# Nanobody variants against a Staphylococcus YheC/YheD family protein

Target, a YheC/YheD family protein from Staphylococcus: MCQPFLESKTKEGSPFDIRLHVRKNQNGQWQKVKIYPRVGMGKNITSNVSQGGGISPIVPFLQSNFGDKWKKLKDQLELLCKTFPKRFESLYSYKLYALGIDLGVDPNGNIGLFEVNTYPGQQFFYAEDAEVRVGYYRYLLNLK

Starting nanobody (VHH), numbered sequentially along the chain: EVQLVESGGGLVQAGGSLRLSCVASGISADLFFTAWYRQPPGNERDWVATILDDTTYYADSVKGRFTVSRDNAKNTLYLQMNSLEPEDTATYYCWDFLLRIWGQGTLVTVSS

A model of the two together, with the target as the first chain:
């Protein structure tokens, strides 16, 4: 698949993406579990904490790298957590219940999709993910 | 191959209106996560407006004058530009965040 390159780098030149981790809640609706940047070391265009990449809080990250645009970007990322999963799920013949959505953001604030993972990792936010997952299971039980 | 095609640009006097269109071709694009940008002559591209599903965002310089909308049946994104000013002169581009592609642009010239 040939797509234009989206330059997603910190002001220091480190590649990054932003992971939206989402899961269905107790009402069967897609809900944010966590939004976090994944910053790589060196010249890699993708980042991973297990490969020496770091995770930092999303708000300080956006403030540091995007200045006055940070709040607009944060609001857009939050809205994508609520709206994108349903439209992505519509491409499947079966139900999805968790997604890891990897986005890039270039210096102008253009958001672009890199990847969607249907079995996302959760090692840095395990308790948060568990709360949402338990709520979804209760929703399913109530439908019986 | 998937393309975005902008149209509706032209010459208009200050205070006038134009409606730009962005059409996706090559089938699978539905324009639910898109943005409008503009590039004034000799300058960098500037963000104008974004639509995420049904929610819209605008740059301060165009808020209240520009409106983004989408016609799902025609797979077309619109930018309604009212009360145009000479500073709005630019080539306008649409951007699809899923496909990560730009259209070829449509030129808007606002004369005083």
């Amino acid at each position: 698949m040939c797509q234009p390159f989206l330059e997603s780098k910190t002001k220091e030149g480190s590649p990054f993406d932003i992971r939206l981790h989402v899961r269905k809640n107790q009402n069967g609706q897609w809900q944010k579990v966590k939004i976090y940047p994944r910053v790589g070391m060196g010249k890699n265009i993708t980042s991973n904490v297990s490969q020496g990449g770091g995770i930092s809080p999303i708000v300080p990250f956006l403030q540091s790298n995007f200045g006055d645009k940070w709040k607009k970007l944060k609001d857009q990322l939050e809205l994508l957590c609520k709206t994108f999963p349903k439209r992505f799920e519509s491409l499947y013949s079966y139900k999805l219940y968790a997604l890891g959505i990897d986005l890039g953001v270039d210096p102008n604030g253009n958001i672009g999709l890199f990847e969607v993972n249907t079995y996302p990792g959760q090692q840095f936010f395990y308790a948060e993910d568990a709360e949402v997952r338990v709520g979804y299971y209760r929703y399913l039980l109530n439908l019986k | 191959e998937v393309q975005l095609v902008e149209s509706g640009g032209g010459l208009v006097q200050a205070g006038g209106s134009l409606r730009l269109s962005c059409v996706a071709s090559g089938i699978s694009a539905d324009l639910f996560f898109t943005a409008w940008y503009r590039q004034p002559p000799g300058n960098e591209r500037d963000w104008v407006a974004t639509i995420l599903d049904d929610t819209t965002y605008y740059a301060d310089s165009v808020k209240g004058r520009f409106t983004v909308s989408r016609d799902n049946a025609k797979n077309t994104l619109y930018l309604q530009m009212n009360s145009l000013e000479p500073e709005d002169t630019a080539t306008y581009y649409c951007w699809d965040f899923l496909l990560r592609i730009w259209g070829q642009g449509t030129l808007v010239t606002v004369s005083s």

The structures and binding outcomes described here were all predicted by computation, not measured.

## 1. F33M and L52V

F33M in CDR1 and L52V in CDR2 together improved predicted binding over the starting design. F33 had lain against target L80, T83, F84 and R87, whereas M33 met Q76, L80 and I111. V52 kept target L79 and L80 but gave up Q76, and binder F32 gained target T83 and F84. The slimmer hydrophobic side chains may have let the loops settle more closely against the target helix. Both mutations entered the baseline.

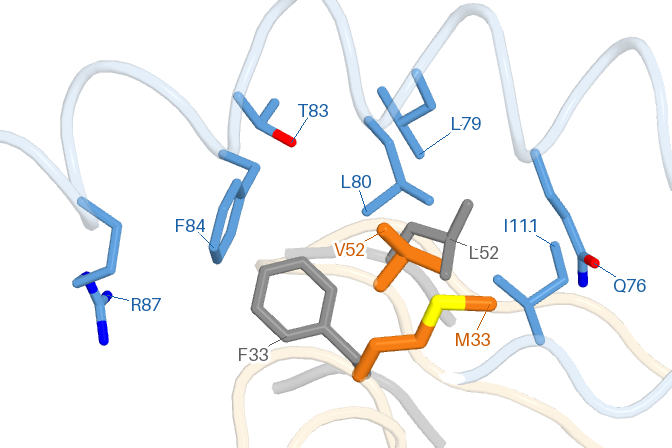
F33M and L52V beside target Q76, L79, L80, F84 and I111, with old side chains in gray, new ones in orange and target residues in blue. Throughout, dashed lines are the polar contacts of just the one model drawn; a bond that most other predictions lack is treated as absent in the text.

## 2. T55D and F97M

With T55D in CDR2 and F97M in CDR3, predicted binding was greatly reduced. Residue 55 moved from target L79 to T83. M97 preserved the backbone hydrogen bond with target L113 but lost the ring's packing against L80, F84, L103 and I111 through L113. The binder shifted, forming a salt bridge from its D46 to target K72, while its F32 and D53 left target T83. These mixed changes did not single out a cause, and the baseline was kept.

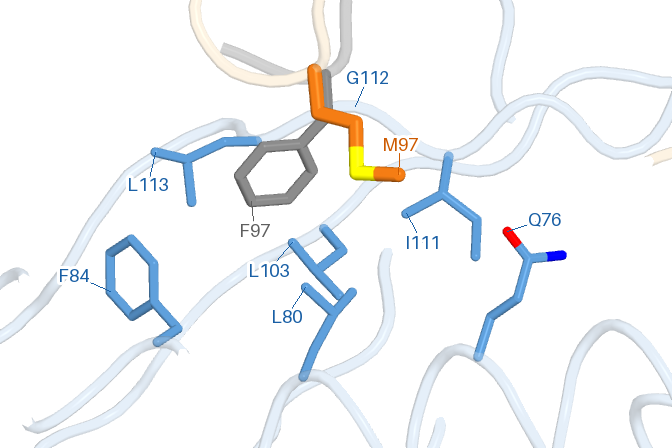
F97M among target L80, F84, L103, I111 and L113.

## 3. F32Y and T55D

Pairing F32Y in CDR1 with T55D sharply reduced predicted binding. In the baseline, F32 touched target L80, T83, F84 and R87, and T55 touched L79. The variant could not be placed reliably on the target. A tyrosine hydroxyl may have been awkward on that partly nonpolar patch, but its effect was not isolated.

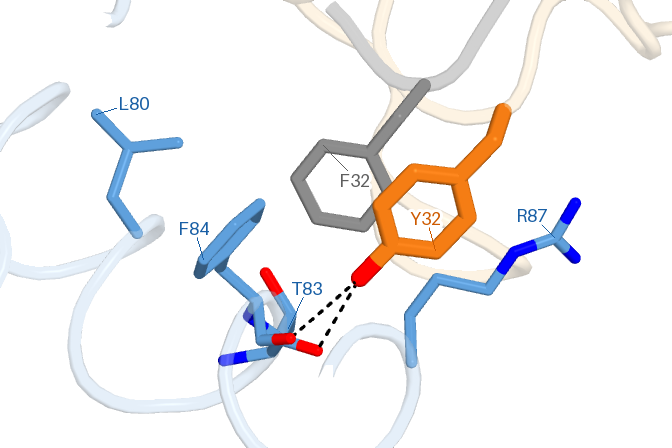
F32Y beside target L80, T83, F84 and R87.

## 4. T50H and R100I

T50H in CDR2 and R100I in CDR3 left predicted binding much reduced, with no dependable bound structure. T50 had only grazed target Q76. R100 had rested on target G112 and F114 and hydrogen-bonded to the L113 backbone, despite the nearby positive charge of target R138. An isoleucine side chain cannot donate that bond, which may have contributed.

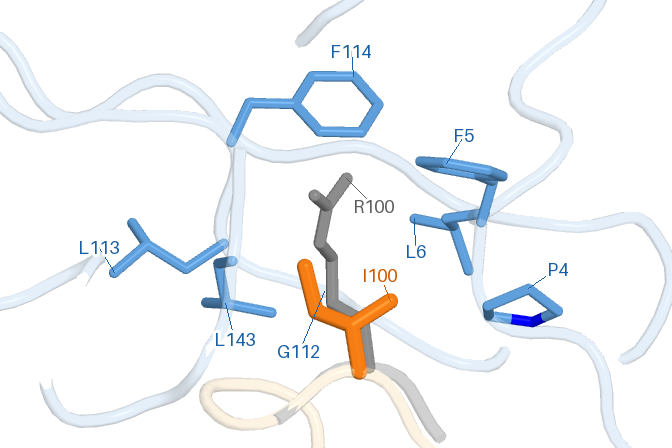
R100I near target G112, L113 and F114, with the variant overlaid on the baseline pose.

## 5. I27S and R100P

I27S in CDR1, combined with R100P, strongly reduced predicted binding. I27 had contacted target L141, while S27 found no stable partner. In a shifted pose, P100 retained only target G112, losing F114 and the hydrogen bond to L113. Proline also restricts the backbone, so it may have changed how CDR3 lay along the target strand.

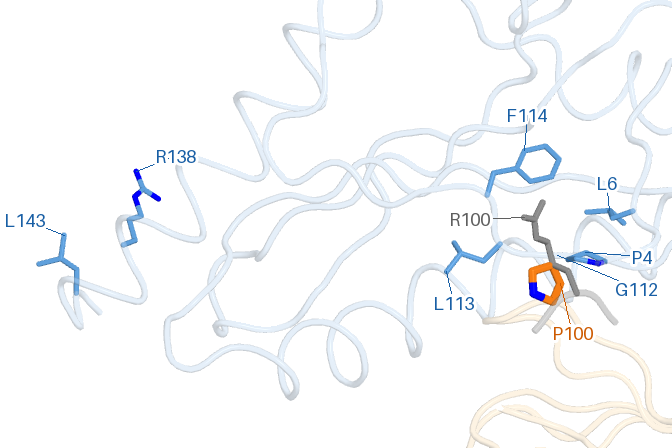
R100P near target G112, L113, F114 and R138.

## 6. F32I, D53L and R100V

The variant carrying F32I, D53L and R100V showed greatly reduced predicted binding. Its placement was too uncertain to give new contacts. In the baseline, D53 in CDR2 had touched target T83 and formed a salt bridge with R87. Nonpolar replacements could supply neither that bridge nor the hydrogen bond from binder R100, a plausible cost that could not be separated from the loss of the F32 ring.

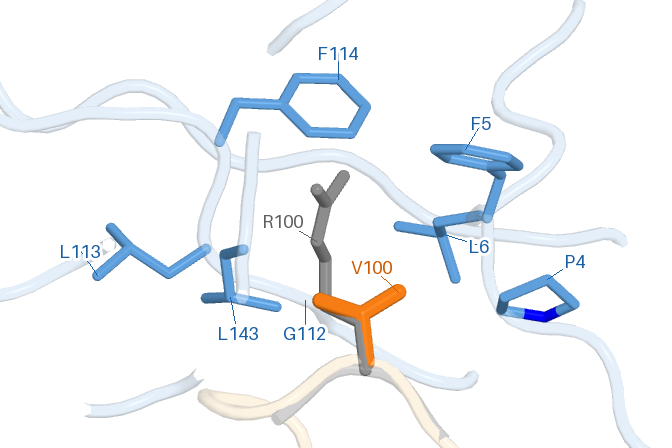
R100V near target L6, G112, L113 and F114, with the variant superimposed on the baseline pose.

## 7. F97Y and L98M

The adjacent CDR3 mutations F97Y and L98M reduced predicted binding severely, and no reliable complex emerged. F97 had occupied a hydrophobic patch between the target's helix and strand, while L98 had reached target L113, Y137 and L141. Burying a hydroxyl in that patch could have been costly, although L98M may also have mattered.

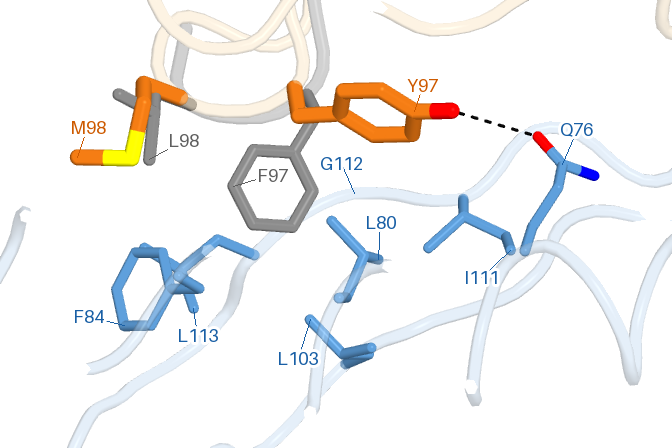
F97Y and L98M with target L80, F84, I111 and L113.

## 8. R100V and I101V

After R100V and I101V in CDR3, predicted binding was substantially reduced. V100 only brushed target P4, L6, G112 and L113, without arginine's hydrogen bond or its contact with F114. V101 lost the faint contacts that I101 had made with target C2 and P4. Since I101 had contributed so little contact, the shortened side chain at 100 seemed the likelier cause.

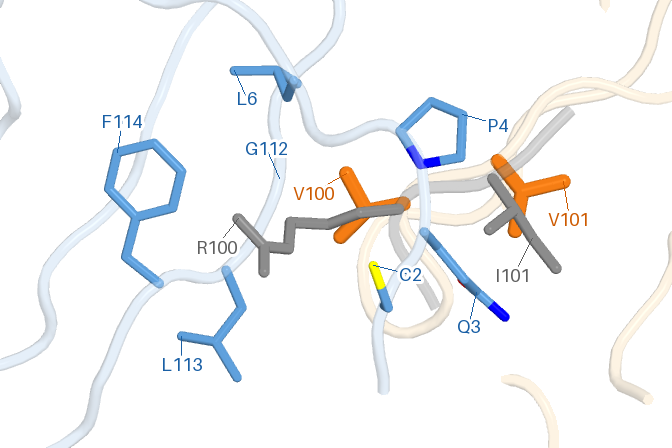
R100V and I101V near target C2, P4, L6, L113 and F114.

## 9. V52Y and F97W

Introducing V52Y and F97W greatly reduced predicted binding. Residue 52 exchanged target L79 and L80 for Q76 and I111. W97 kept target G112 and L113 and reached P4, but lost the hydrophobic patch and the backbone hydrogen bond. The binder moved, and its framework Y37 separated from target N110. The larger rings probably did not fit the original arrangement.

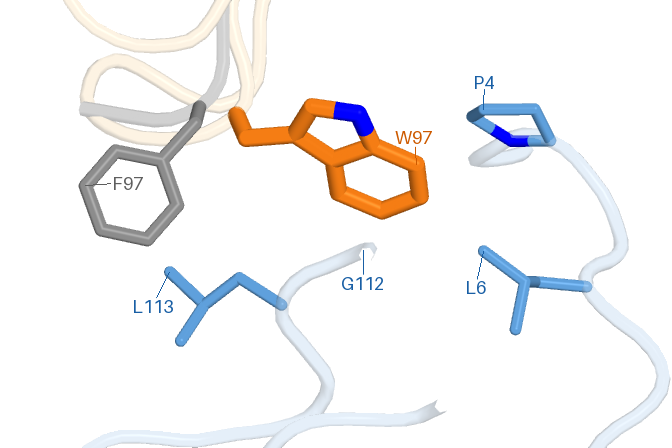
F97W with target P4, L6, G112 and L113, with the baseline binder overlaid on the new pose.

## 10. I27L, F32Y and D53G

Together, I27L, F32Y and D53G sharply reduced predicted binding and left the binding mode unresolved. Glycine removed the carboxylate that had paired with target R87 and may have loosened CDR2. The CDR1 mutations altered side chains that had met target L141 and the helix around F84, so no single cause could be assigned.

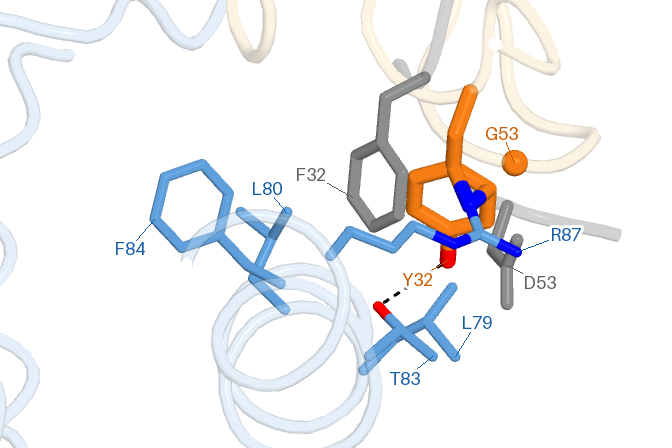
F32Y and D53G beside target L80, T83, F84 and R87.

## 11. M33L, V52L and R100M

With M33L, V52L and R100M, predicted binding was heavily reduced, and the modelled placement was unreliable. M33 had touched target Q76, L80 and I111, with V52 alongside on L79 and L80. The leucines kept those positions nonpolar but changed their shape. Methionine offered much of the length of R100 without its charged, hydrogen-bonding tip, and either kind of change could have hurt.

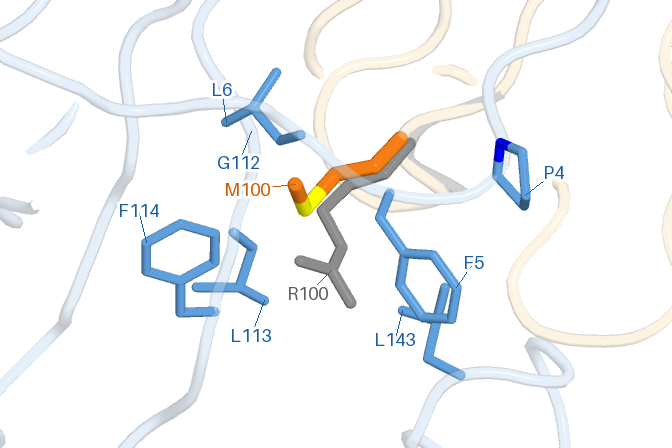
R100M near target G112, L113 and F114, with the variant placed on the baseline pose.

## 12. T55D, Y57L and F97M

T55D and Y57L in CDR2, together with F97M, improved predicted binding. D55 left target L79 for T83 and a salt bridge with K82. L57 retained the tyrosine's contacts with target Q76 and L79 and added D75. M97 kept only target I111 and the backbone hydrogen bond with L113. As the binder shifted, its E44 formed a salt bridge with target K69, its Y37 bonded to the target G109 backbone, and its M33 traded target I111 for F84.

This variant differed from variant 2 only by Y57L, so leucine made the difference in this background, perhaps by fitting the helix better in a shifted pose. All three mutations joined the baseline.

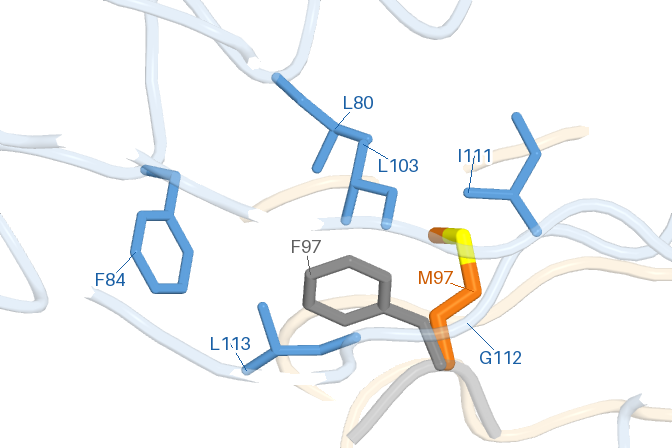
F97M with target L80, F84, I111 and L113.

## 13. F32I and L98K

Adding F32I and L98K improved predicted binding over the new baseline. I32 stayed against target R87 but lost F84, and K98 made only glancing contact with target L113, as L98 had. The salt bridge from binder D30 to target R87 disappeared. The contacts did not explain the gain. Both mutations were carried forward.

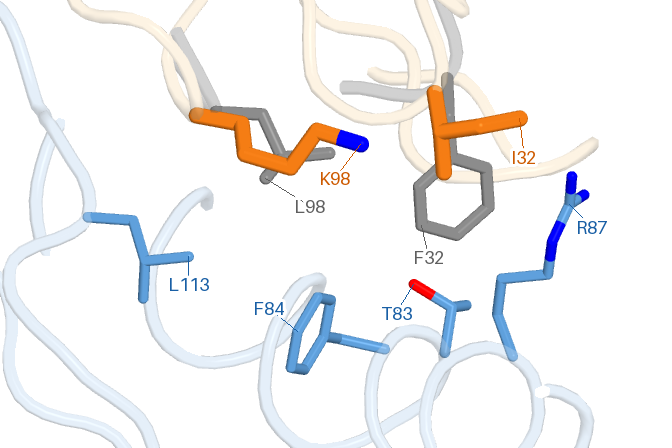
F32I and L98K with target T83, F84, R87 and L113.

## 14. D55T and M97F

The reversions D55T and M97F reduced predicted binding. In this baseline D55 lay against target L79 and T83, and T55 did the same. F97 added target L80 while keeping I111 and the backbone bond with L113, so the contacts offered no clear reason for the decline. The result suggested that D55 and M97, as a pair, suited a binder carrying I32, L57 and K98, and both were retained.

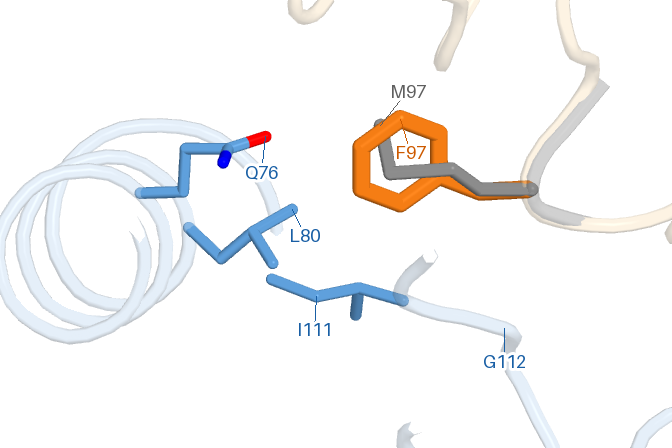
M97F near target Q76, L80, I111 and G112.

## 15. D55Y and I101W

D55Y with I101W gave much reduced predicted binding. Y55 kept target L79 and T83 and added packing and a hydrogen bond with K82, while W101, like I101, had no persistent target contact. Binder Y37 and W47 lost their hydrogen bonds to target G109 and Q76, respectively. These framework losses may have outweighed the local gain.

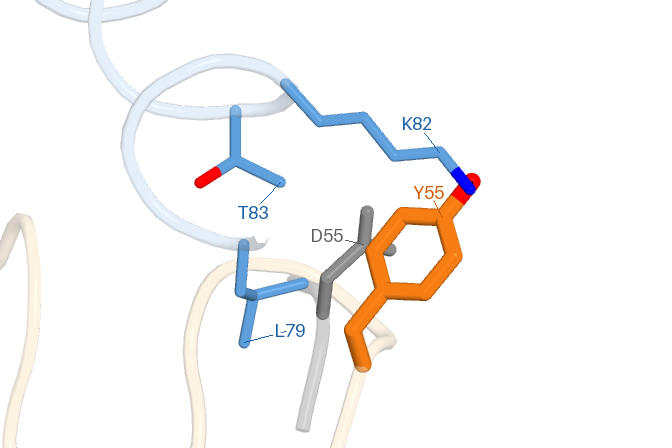
D55Y beside target L79, K82 and T83.

## 16. V52D and R100A

Under V52D and R100A, predicted binding was greatly reduced, and no trustworthy pose was obtained. V52 had nestled among target L79, L80, T83 and F84, a largely nonpolar surface where a carboxylate would probably be costly to bury. Alanine was likely too short to replace the contacts of R100 with target L6, G112 and F114.

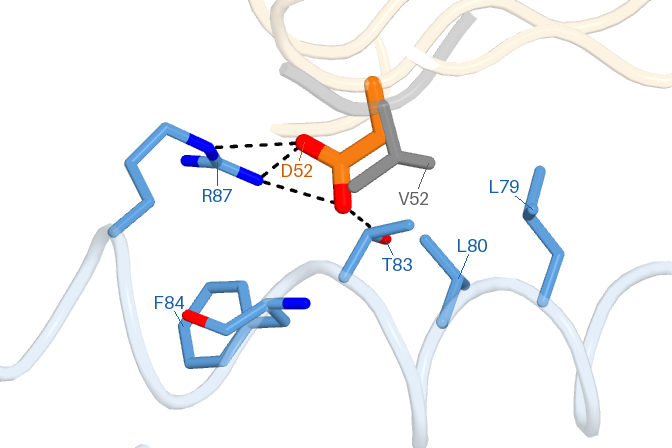
V52D against target L79, L80, T83 and F84.

## 17. V52W and I101Y

The aromatic mutations V52W and I101Y strongly reduced predicted binding. W52 held target L80 and T83 but lost L79 and F84, and binder T50 no longer rested against target Q76. Y101 reached target C2, where I101 had lacked a steady partner. Tryptophan may have been too bulky to let CDR2 sit close to the helix.

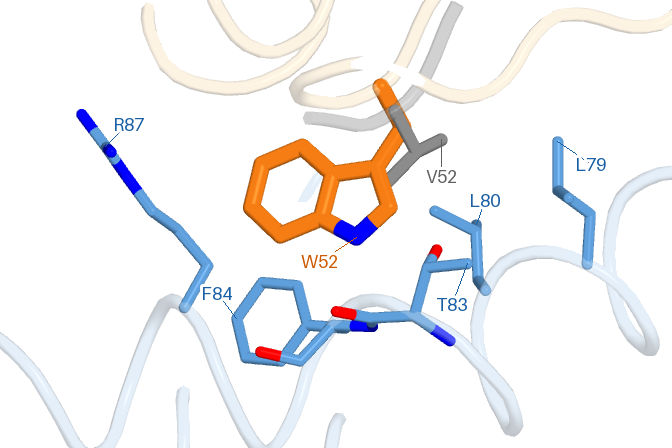
V52W beside target L79, L80, T83 and F84.

## 18. L57Y and R100N

Combining L57Y with R100N reduced predicted binding by a wide margin and left the binder's position uncertain. L57 had contacted target D75 and Q76, and R100 had spanned L6, G112 and F114. Restoring tyrosine undid the mutation that distinguished variant 12 from variant 2, and asparagine, though polar, lacked arginine's reach. Both may have contributed.

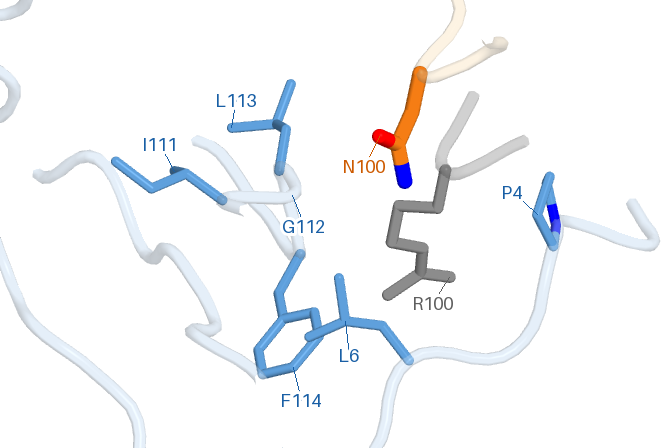
R100N near target L6, G112, L113 and F114.

## The final design

Variant 13 was the best overall, with predicted binding greatly improved over the start and a confidently modelled interface. It carried F32I, F33M, L52V, T55D, Y57L, F97M and L98K.

Final sequence: EVQLVESGGGLVQAGGSLRLSCVASGISADLIMTAWYRQPPGNERDWVATIVDDDTLYADSVKGRFTVSRDNAKNTLYLQMNSLEPEDTATYYCWDMKLRIWGQGTLVTVSS

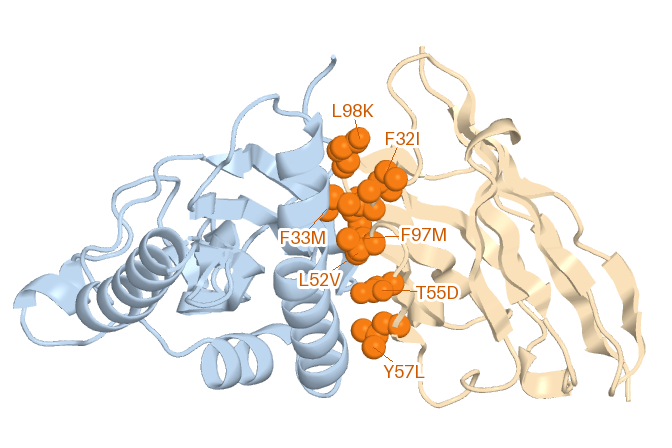
The whole final complex, with the target in pale blue, the binder in pale orange and side chains that differ from the start as orange spheres.

## What the predictions favored

Along the target helix from D75 to R87, the predictions favored nonaromatic hydrophobic side chains: binder V52 on target L79, L80, T83 and F84, M33 on F84, L57 on D75 and Q76, and I32 on R87. Acidic residues flanked this patch, with binder D53 pairing with target R87 and binder D55 lying by target L79 and T83.

Along the target strand, the favored CDR3 made a backbone hydrogen bond from M97 to target L113, bonded W95 to the target I111 backbone, and laid the long R100 side chain across target L6, G112 and F114. The framework, never mutated, also took part: Y37 and W102 met target N110, W47 met target K72 and Q76, and E44 paired with target K69.

The predictions disfavored variants with aspartate or a large ring at binder position 52, tyrosine at 32 or 55, tyrosine or tryptophan at 97, or any tested replacement of D53 or R100. Those mutations always came with others, so their individual costs remained inferences. Combinations mattered more than added contacts: T55D with F97M was disfavored beside Y57 and favored beside L57.